Interviewer: The target is a Bet v I/Major latex protein domain-containing protein from Pentapetalae.

Target sequence: MGVITYDMELACSISPAKMFKAFVLDADNLIPKILPQAIKCVEVLHGDGGPGTIKLITFGEGSQFKSVKHRVDAIDKENFTYSYSIIEGDALMDILESISYEIKIVASPDGGSICKNTSKYHTKGDAKITEEQIKSGKEKASGMFKAVEAYLLANPDAY

Starting minibinder: GISDEELIETVKRILSEEEQRRYMDLFLELYRTDDEEKIKELYEKLKNNPKARAMYYTVLFLKSQ

This is the structural model for those sequences.
């Protein structure tokens, strides 16, 4: 059993409040709309969207994985933080018990936002996670974040 | 990966018709090429429009699927 922690930061030109609304609060509707080949759909299995909510995320046909269960762990709309965990699904590859994420979106000195993401990979037994597997997850998150940025720039009245 | 048609539809979902007309051929080139020098050259053509610059990273993600 082990925990492997990774941090990343992504910058954008969108305000923290608007980016949080689009990328966190409305992600279940927005991401499948703009990137259906990455995320086909999101279904709430339990809960009302707050902490403890369980969602089934079905990946699109471009993905090597089929689906995961996503648990909402915490939401702070005032400070733009969001924590969630992947608790089941083939993206855990039988080597992970779970992956937990913390997202914080803060103002950039340059007028946009910085999205700070901490990922924790909780491994089964003596299982190891490769740098390639971590890199793939970071690339997916980055691509989705940038797609949301592009959408918001092209649709300034959204959110 | 995705097909060229799926890339075109992705750009259409995200960007306006003006950006589509201006940049779609560049996004298709970016998607299709494995040449690192061409990829850098394409970034230079896209970087000055914030929407195109953001889409550049999305296209790279879609390539890596």
């Amino acid at each position: 059993m082990g925990v492997i922690t990774y941090d990343m930061e992504l910058a954008c030109s969108i305000s923290p409040a608007k980016m949080f609304k689009a990328f966190v609060l409305d992600a279940d509707n927005l991401i499948p709309k703009i990137l259906p080949q990455a995320i086909k759909c999101v279904e709430v299995l339990h809960g009302d969207g707050g902490p403890g909510t369980i969602k089934l995320i079905t990946f699109g046909e471009g993905s090597q994985f089929k689906s995961v269960k996503h648990r909402v762990d915490a939401i702070d709309k005032e400070n733009f933080t969001y924590s969630y965990s992947i608790i089941e699904g083939d993206a855990l590859m039988d080597i992970l018990e779970s992956i937990s994420y913390e997202i914080k979106i803060v103002a950039s000195p340059d007028g946009g936002s910085i999205c700070k993401n901490t990922s924790k990979y909780h491994t089964k037994g003596d299982a190891k996670i490769t740098e390639e597997q971590i890199k793939s997850g970071k690339e997916k998150a980055s691509g989705m974040f940038k797609a949301v940025e592009a959408y918001l720039l092209a649709n300034p009245d959204a959110y | 990966g995705i097909s060229d048609e799926e890339l075109i539809e992705t750009v259409k979902r995200i960007l306006s018709e003006e950006e589509q007309r201006r940049y779609m051929d560049l996004f298709l080139e970016l998607y299709r090429t494995d040449d690192e020098e061409k990829i850098k050259e394409l970034y230079e053509k896209l970087k000055n429009n914030p929407k195109a610059r953001a889409m550049y990273y999305t296209v790279l993600f879609l390539k890596s699927q």

All structures and binding effects discussed here are computed predictions, not measurements.

The first round is F61H. Binder Phe61, in helix 4, rests against the target's Ala38, Lys140 and Gly143. What does the swap do to complex formation?

Designer: Complex formation is predicted to be disfavoured, so Phe61 stays. His61 meets target Ser142 and Gly143 but leaves Ala38 and Lys140, and binder Gln65 loses target Gly62. The smaller, more polar ring probably covers this patch less well.

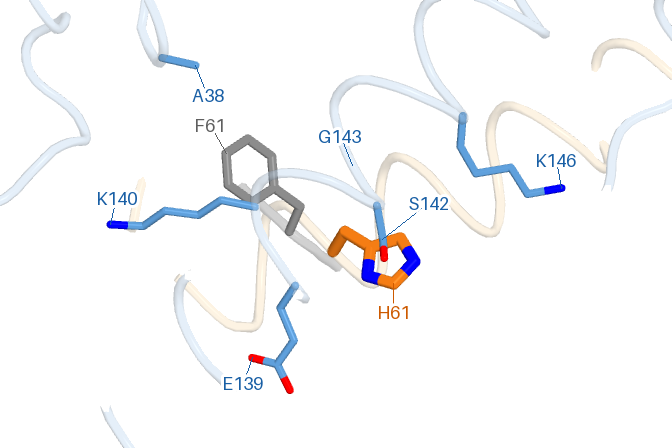
F61H, with the old side chain gray, the new one orange, and target residues including Ala38, Lys140, Ser142 and Gly143 blue. Each close-up shows one of several predicted models, with close polar atoms joined by dashes; only those that persist from model to model count as bonds in the text.

Interviewer: Binder Thr10, in helix 1, hydrogen-bonds to target Gln37. Is T10S a downgrade?

Designer: No, it is a large predicted upgrade and becomes the best design so far. Ser10 keeps the bond, and binder Phe61 adds contact with target Glu139. Shedding a methyl group may let the helix settle more comfortably, though the contacts hardly explain so large a gain.

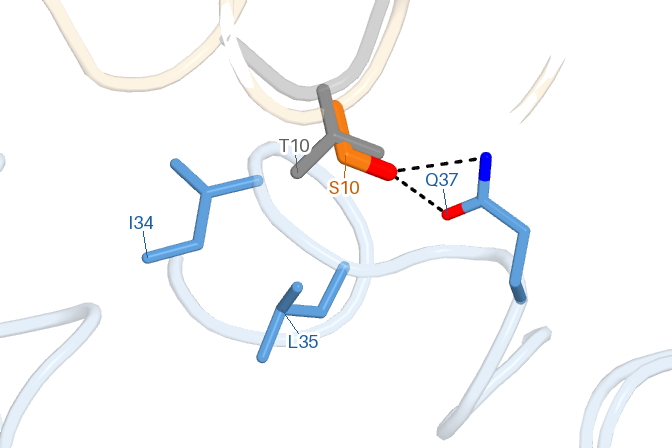
T10S beside target Ile34, Leu35 and Gln37.

Interviewer: Binder Lys51, in helix 4, lies against target Leu153 and Ala154. True or false: K51Y changes binding very little.

Designer: False; predicted binding deteriorates sharply, and the swap is dropped. The variant cannot be placed reliably on the target, so there are no trustworthy contacts to explain why.

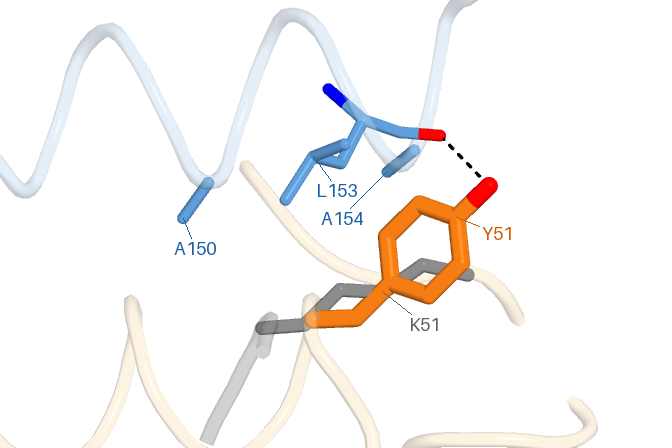
K51Y near target Ala150, Leu153 and Ala154.

Interviewer: Binder Ser64, late in helix 4, hydrogen-bonds to target Glu139. Should we expect S64Q to improve the binder?

Designer: No, expect a steep decline, so Ser64 stays. Gln64 only grazes target Ser136 and Glu139, the hydrogen bond is gone, and binder Phe61 also loses Glu139. In this design, the longer side chain seems unable to position its amide for bonding.

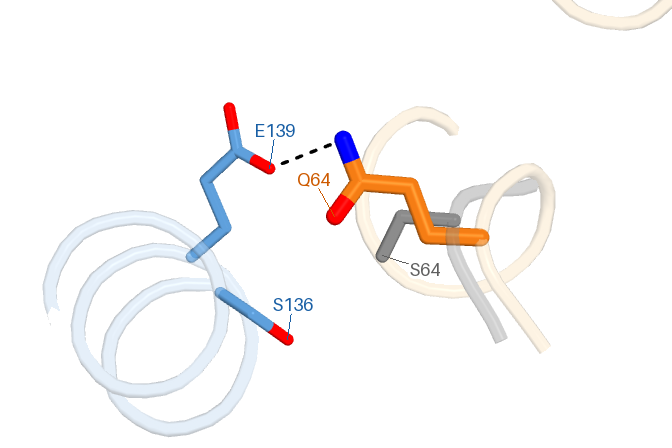
S64Q with target Ser136 and Glu139.

Interviewer: In helix 4, binder Thr58 touches target Leu35 and Ala147 and hydrogen-bonds to the backbone of Gly143 and Ala147. Binder Phe61 now contacts target Ala38, Glu139, Lys140, Gly143 and Met144. Does T58N+F61W gain or lose affinity?

Designer: It loses a great deal of predicted affinity and is set aside. No dependable bound arrangement emerges. Asparagine may be too polar or tryptophan too bulky for this close fit, but neither swap can be blamed individually.

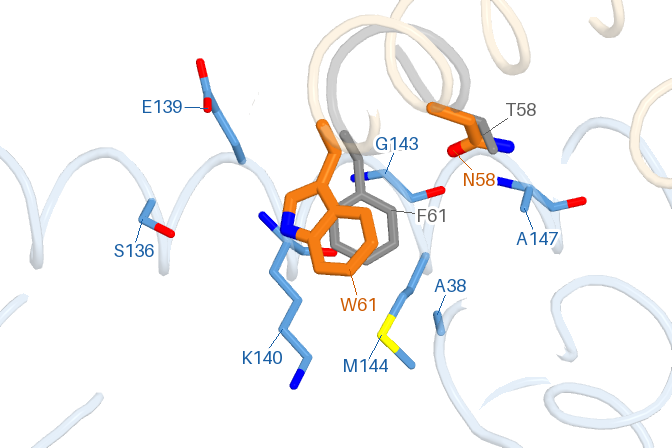
T58N+F61W laid onto the earlier design's pose, near target Ala38, Lys140, Gly143, Met144 and Ala147.

Interviewer: Binder Ile14, in helix 1, sits against target Ala150 and Tyr151. Does I14N weaken or strengthen the grip?

Designer: It greatly weakens the modelled grip, so Ile14 remains. The binder's placement becomes uncertain. A likely reason is that an amide on this nonpolar surface gives up water without finding replacement hydrogen bonds.

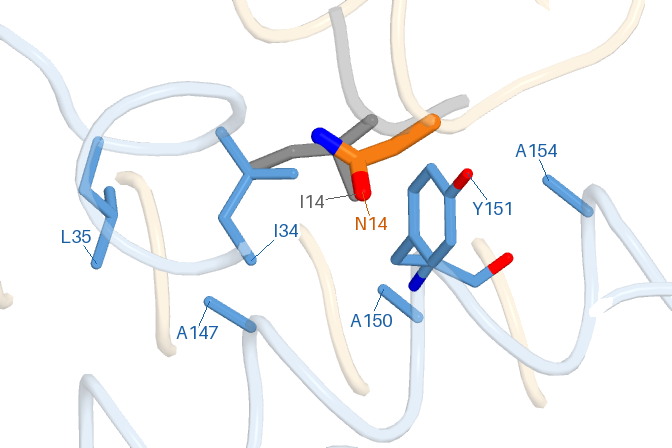
I14N among target Ile34, Leu35, Ala150 and Tyr151.

Interviewer: Binder Leu62, in helix 4, contacts target Leu35, while Gln65, in the binder's tail, contacts target Gly62. What is the prediction for L62M+Q65L?

Designer: Complex formation is predicted to be disfavoured, and neither swap is kept. Leu65 reaches target Gln37 as well as Gly62, but Met62 only brushes Leu35, and binder Arg13 loses its hydrogen bond to Gln37. Those losses may outweigh the added contact, though the swaps' effects cannot be separated.

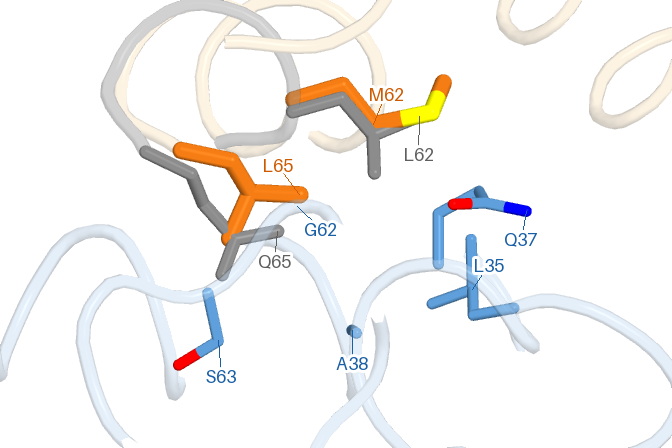
L62M+Q65L with target Leu35, Gln37 and Gly62.

Interviewer: Binder Ala54, in helix 4, nestles against target Lys146, Glu149 and Ala150, and binder Leu62 still meets target Leu35. Is A54D+L62K a downgrade?

Designer: Yes, a severe predicted downgrade, and it is discarded. No convincing complex forms in the model. Both swaps put charge where nonpolar side chains met the target, and aspartate could also repel Glu149, but either or both may be responsible.

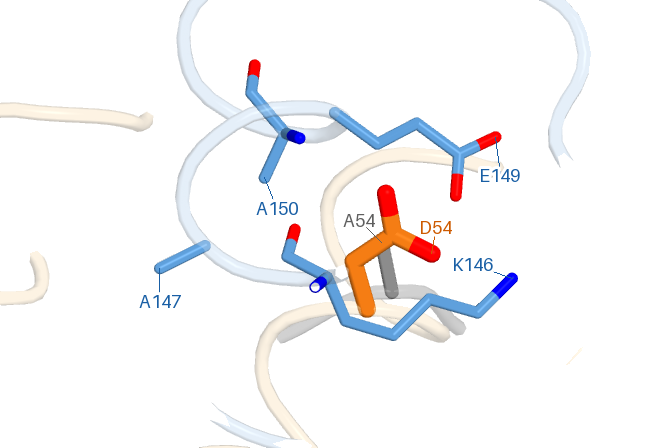
A54D laid onto the earlier design's pose, beside target Lys146, Ala147, Glu149 and Ala150.

Interviewer: Binder Ser16, in the loop after helix 1, just skims target Ala154. True or false: S16M makes little difference.

Designer: False; computed binding deteriorates badly, so Ser16 stays. Met16 actually makes fuller contact with Ala154, so the contacts don't explain the loss. Perhaps the loop needs a small or polar residue to hold its shape.

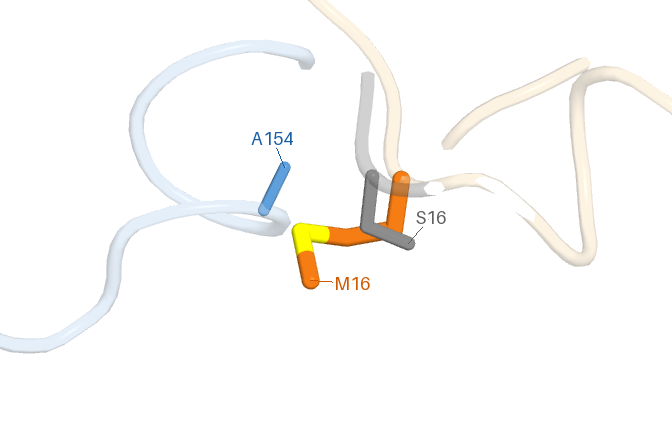
S16M next to target Ala154.

Interviewer: Binder Leu15, in that loop, touches target Ala150. Binder Thr58 still contacts target Leu35 and Ala147 and bonds to the backbone of Gly143 and Ala147. Should we expect improvement from L15A+T58V?

Designer: Yes, improvement is expected, and this becomes the best design so far. Ala15 lightly touches target Ala154, while Val58 rests against Lys146 and Ala147. Binder Ser16, Met55 and Phe61 gain contact with target Ala154, Ala150 and Leu35, respectively. Meanwhile, binder Ile2 and Glu6 lose target Gln37, and binder Ala54 loses target Lys146.

Valine has threonine's branched shape without its hydroxyl, so better nonpolar packing may repay the lost hydrogen bonds. The credit belongs to the pair, since neither swap appears alone.

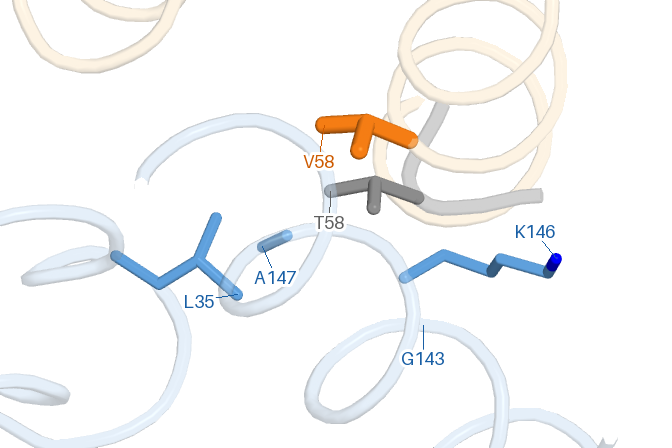
T58V with target Leu35, Gly143, Lys146 and Ala147.

Interviewer: Binder Lys40, in helix 3, has no lasting contact with the target. Does K40E gain or lose affinity?

Designer: Neither; predicted affinity is about the same, and Lys40 is retained. Glu40 also stays clear of the target, which probably explains why reversing the charge matters so little.

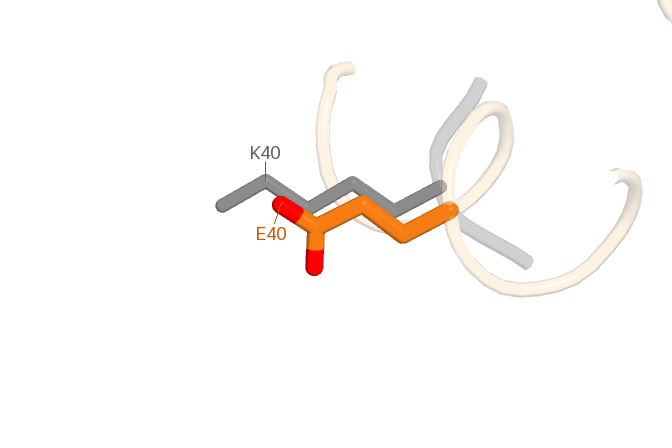
K40E, with no target residue close enough to be drawn.

Interviewer: Binder Phe61 now covers target Leu35, Ala38, Lys140 and Gly143, while binder Ser64 scarcely reaches target Glu139. Does F61R+S64T weaken or strengthen the grip?

Designer: It weakens the predicted grip substantially, so both swaps are dropped. Arg61 keeps Lys140 and Gly143 and bonds to the Lys140 backbone, but loses Leu35 and Ala38. Thr64 remains marginal at Glu139. Lost nonpolar coverage would fit the histidine result, although this round doesn't isolate arginine.

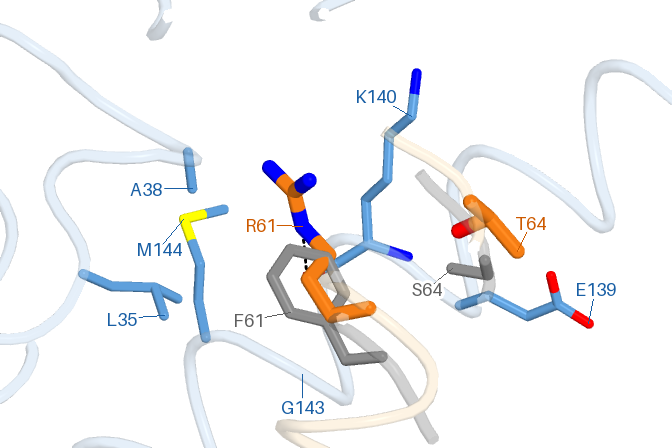
F61R+S64T near target Leu35, Ala38, Glu139, Lys140 and Gly143.

Interviewer: With binder Ser64 now only grazing target Glu139, what does S64Q do to complex formation?

Designer: It is predicted to leave it essentially unaffected, and Ser64 stays. Gln64 lies against Glu139 and hydrogen-bonds to it, perhaps gaining only enough to pay for restraining a flexible side chain. The same swap was very costly earlier, so its effect appears to depend on the surrounding design.

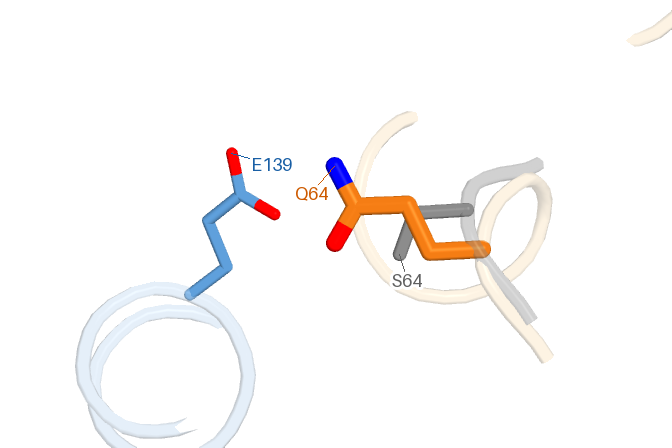
S64Q beside target Glu139.

Interviewer: Binder Arg13, in helix 1, lies along target Ile34 and Pro36 and hydrogen-bonds to Gln37. Should R13Q count as a downgrade?

Designer: Yes, a large one in the prediction, so Arg13 remains. Gln13 makes only glancing contact with target Lys33, Ile34 and Tyr151, and the bond disappears. Glutamine probably lacks the reach to cover this stretch as arginine does.

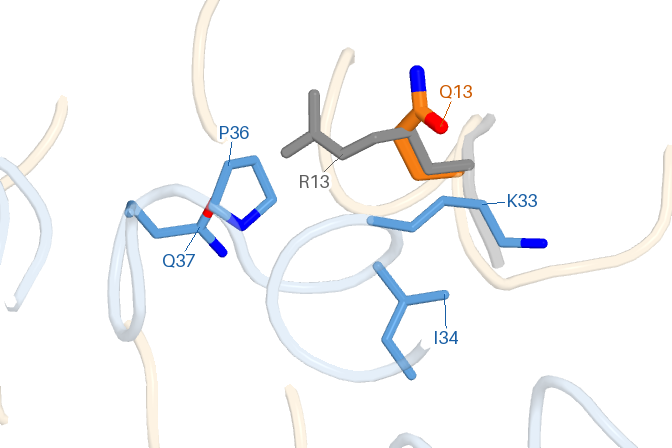
R13Q with target Lys33, Ile34, Pro36 and Gln37.

Interviewer: Binder Lys51 now contacts just Leu153 on the target. True or false: K51E changes binding very little.

Designer: False; predicted binding improves, making this the best design so far. Glu51 touches both Leu153 and Ala154. It may fit this edge better, or removing the positive charge may help, but no salt bridge appears.

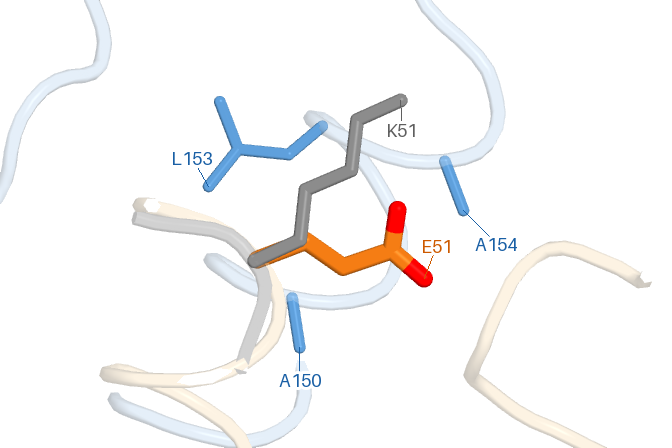
K51E near target Ala150, Leu153 and Ala154.

Interviewer: Binder Ser16 now sits against target Ala154. If we introduce S16F, should the binder improve?

Designer: No, expect a large decline, and Ser16 is kept. Phe16 hardly reaches Ala154. Binder Arg13 gains target Lys33, but binder Met55 and Phe61 lose target Ala150 and Leu35, respectively. Together with methionine's result, this suggests that the loop tolerates bulky nonpolar residues poorly.

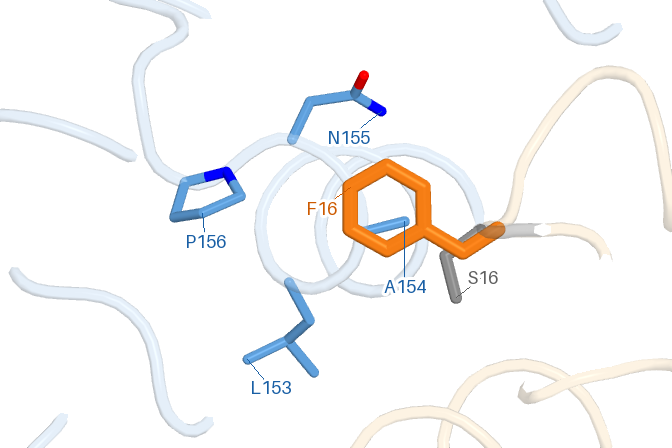
S16F beside target Leu153, Ala154, Asn155 and Pro156.

Interviewer: Binder Glu51 contacts target Leu153 and Ala154. Does E51F gain or lose affinity?

Designer: Neither; computed affinity is roughly conserved, so Glu51 stays. Phe51 shifts to target Ala150 and binder Phe61 gains target Gln37, while binder Ile14 and Ser16 lose target Ile34 and Ala154, respectively. These changes may cancel. Negative charge seems unnecessary here, and ring size alone cannot explain tyrosine's result in the earlier design.

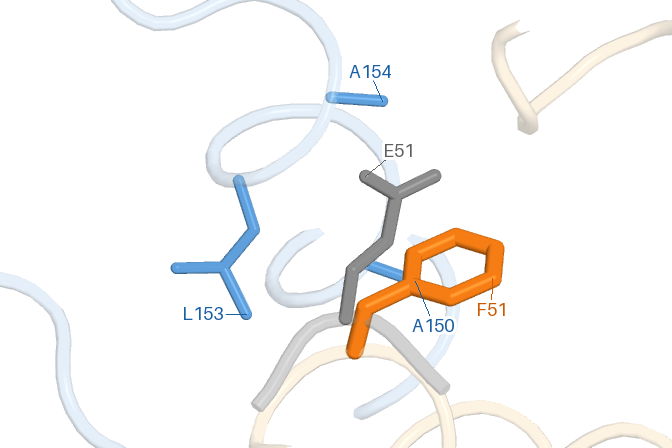
E51F with target Ala150, Leu153 and Ala154.

Interviewer: Binder Arg13 rests on target Ile34 and Pro36. Does R13Y weaken or strengthen the grip?

Designer: It weakens the modelled grip and is not adopted. Tyr13 contacts target Lys33 and Ile34 but misses Pro36, while binder Ile2 regains target Gln37. Glutamine also lost Pro36, which suggests that reaching it is part of arginine's value.

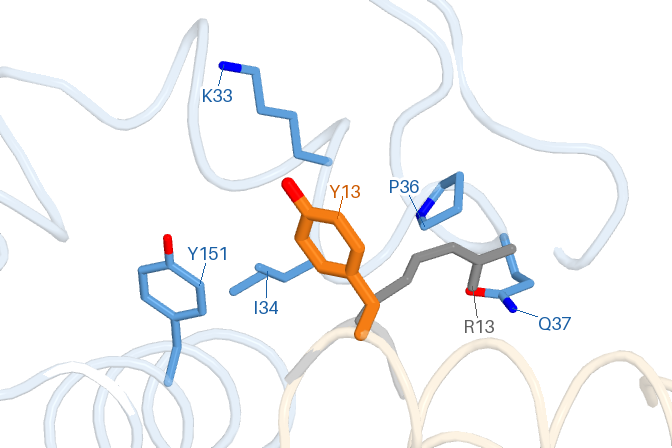
R13Y among target Lys33, Ile34, Pro36, Gln37 and Tyr151.

Interviewer: Which design is best overall?

Designer: The one carrying T10S+L15A+K51E+T58V. It is predicted to bind far better than the starting design, and its interface is modelled with confidence.

Final sequence: GISDEELIESVKRIASEEEQRRYMDLFLELYRTDDEEKIKELYEKLKNNPEARAMYYVVLFLKSQ

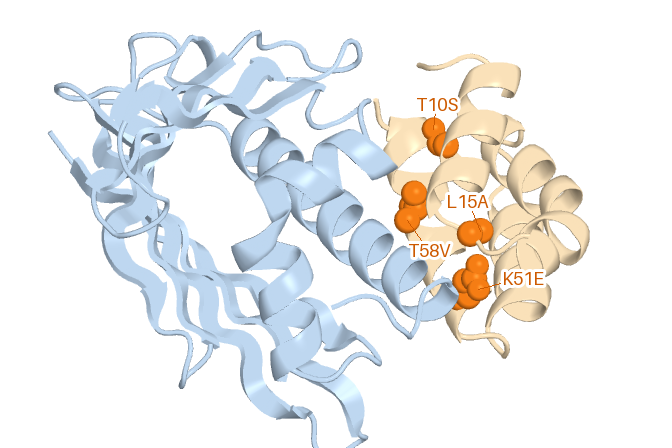
The whole final complex, with the target pale blue, the binder pale orange and the side chains that differ from the start as orange spheres.

Interviewer: What does this target want from a binder?

Designer: The predictions favour a close, largely nonpolar fit from the binder's helices 1 and 4. On helix 1, they favour a small hydrogen-bonding Ser10 for target Gln37, a long Arg13 across target Ile34 and Pro36, and a hydrophobic Ile14 against target Ile34, Ala150 and Tyr151.

On helix 4, they favour the nonpolar ring of Phe61 over target Leu35, Ala38, Lys140 and Gly143. Compact Ala54 and Val58, alongside Met55 and Tyr57, line the target helix from Lys146 to Ala150, and binder Leu62 meets target Gln37. The support for binder Ala15, Ala54, Val58 and Leu62 comes only from paired swaps, and Met55 and Tyr57 are never varied. At binder position 51, glutamate does better than lysine, and phenylalanine does about as well as glutamate.

The predictions argue against bulky nonpolar residues at binder position 16, polar replacements at 14 or 61, giving up Arg13 and, less certainly, charges at 54 and 62. They favour preserving the snug nonpolar fit over adding hydrogen bonds at its expense.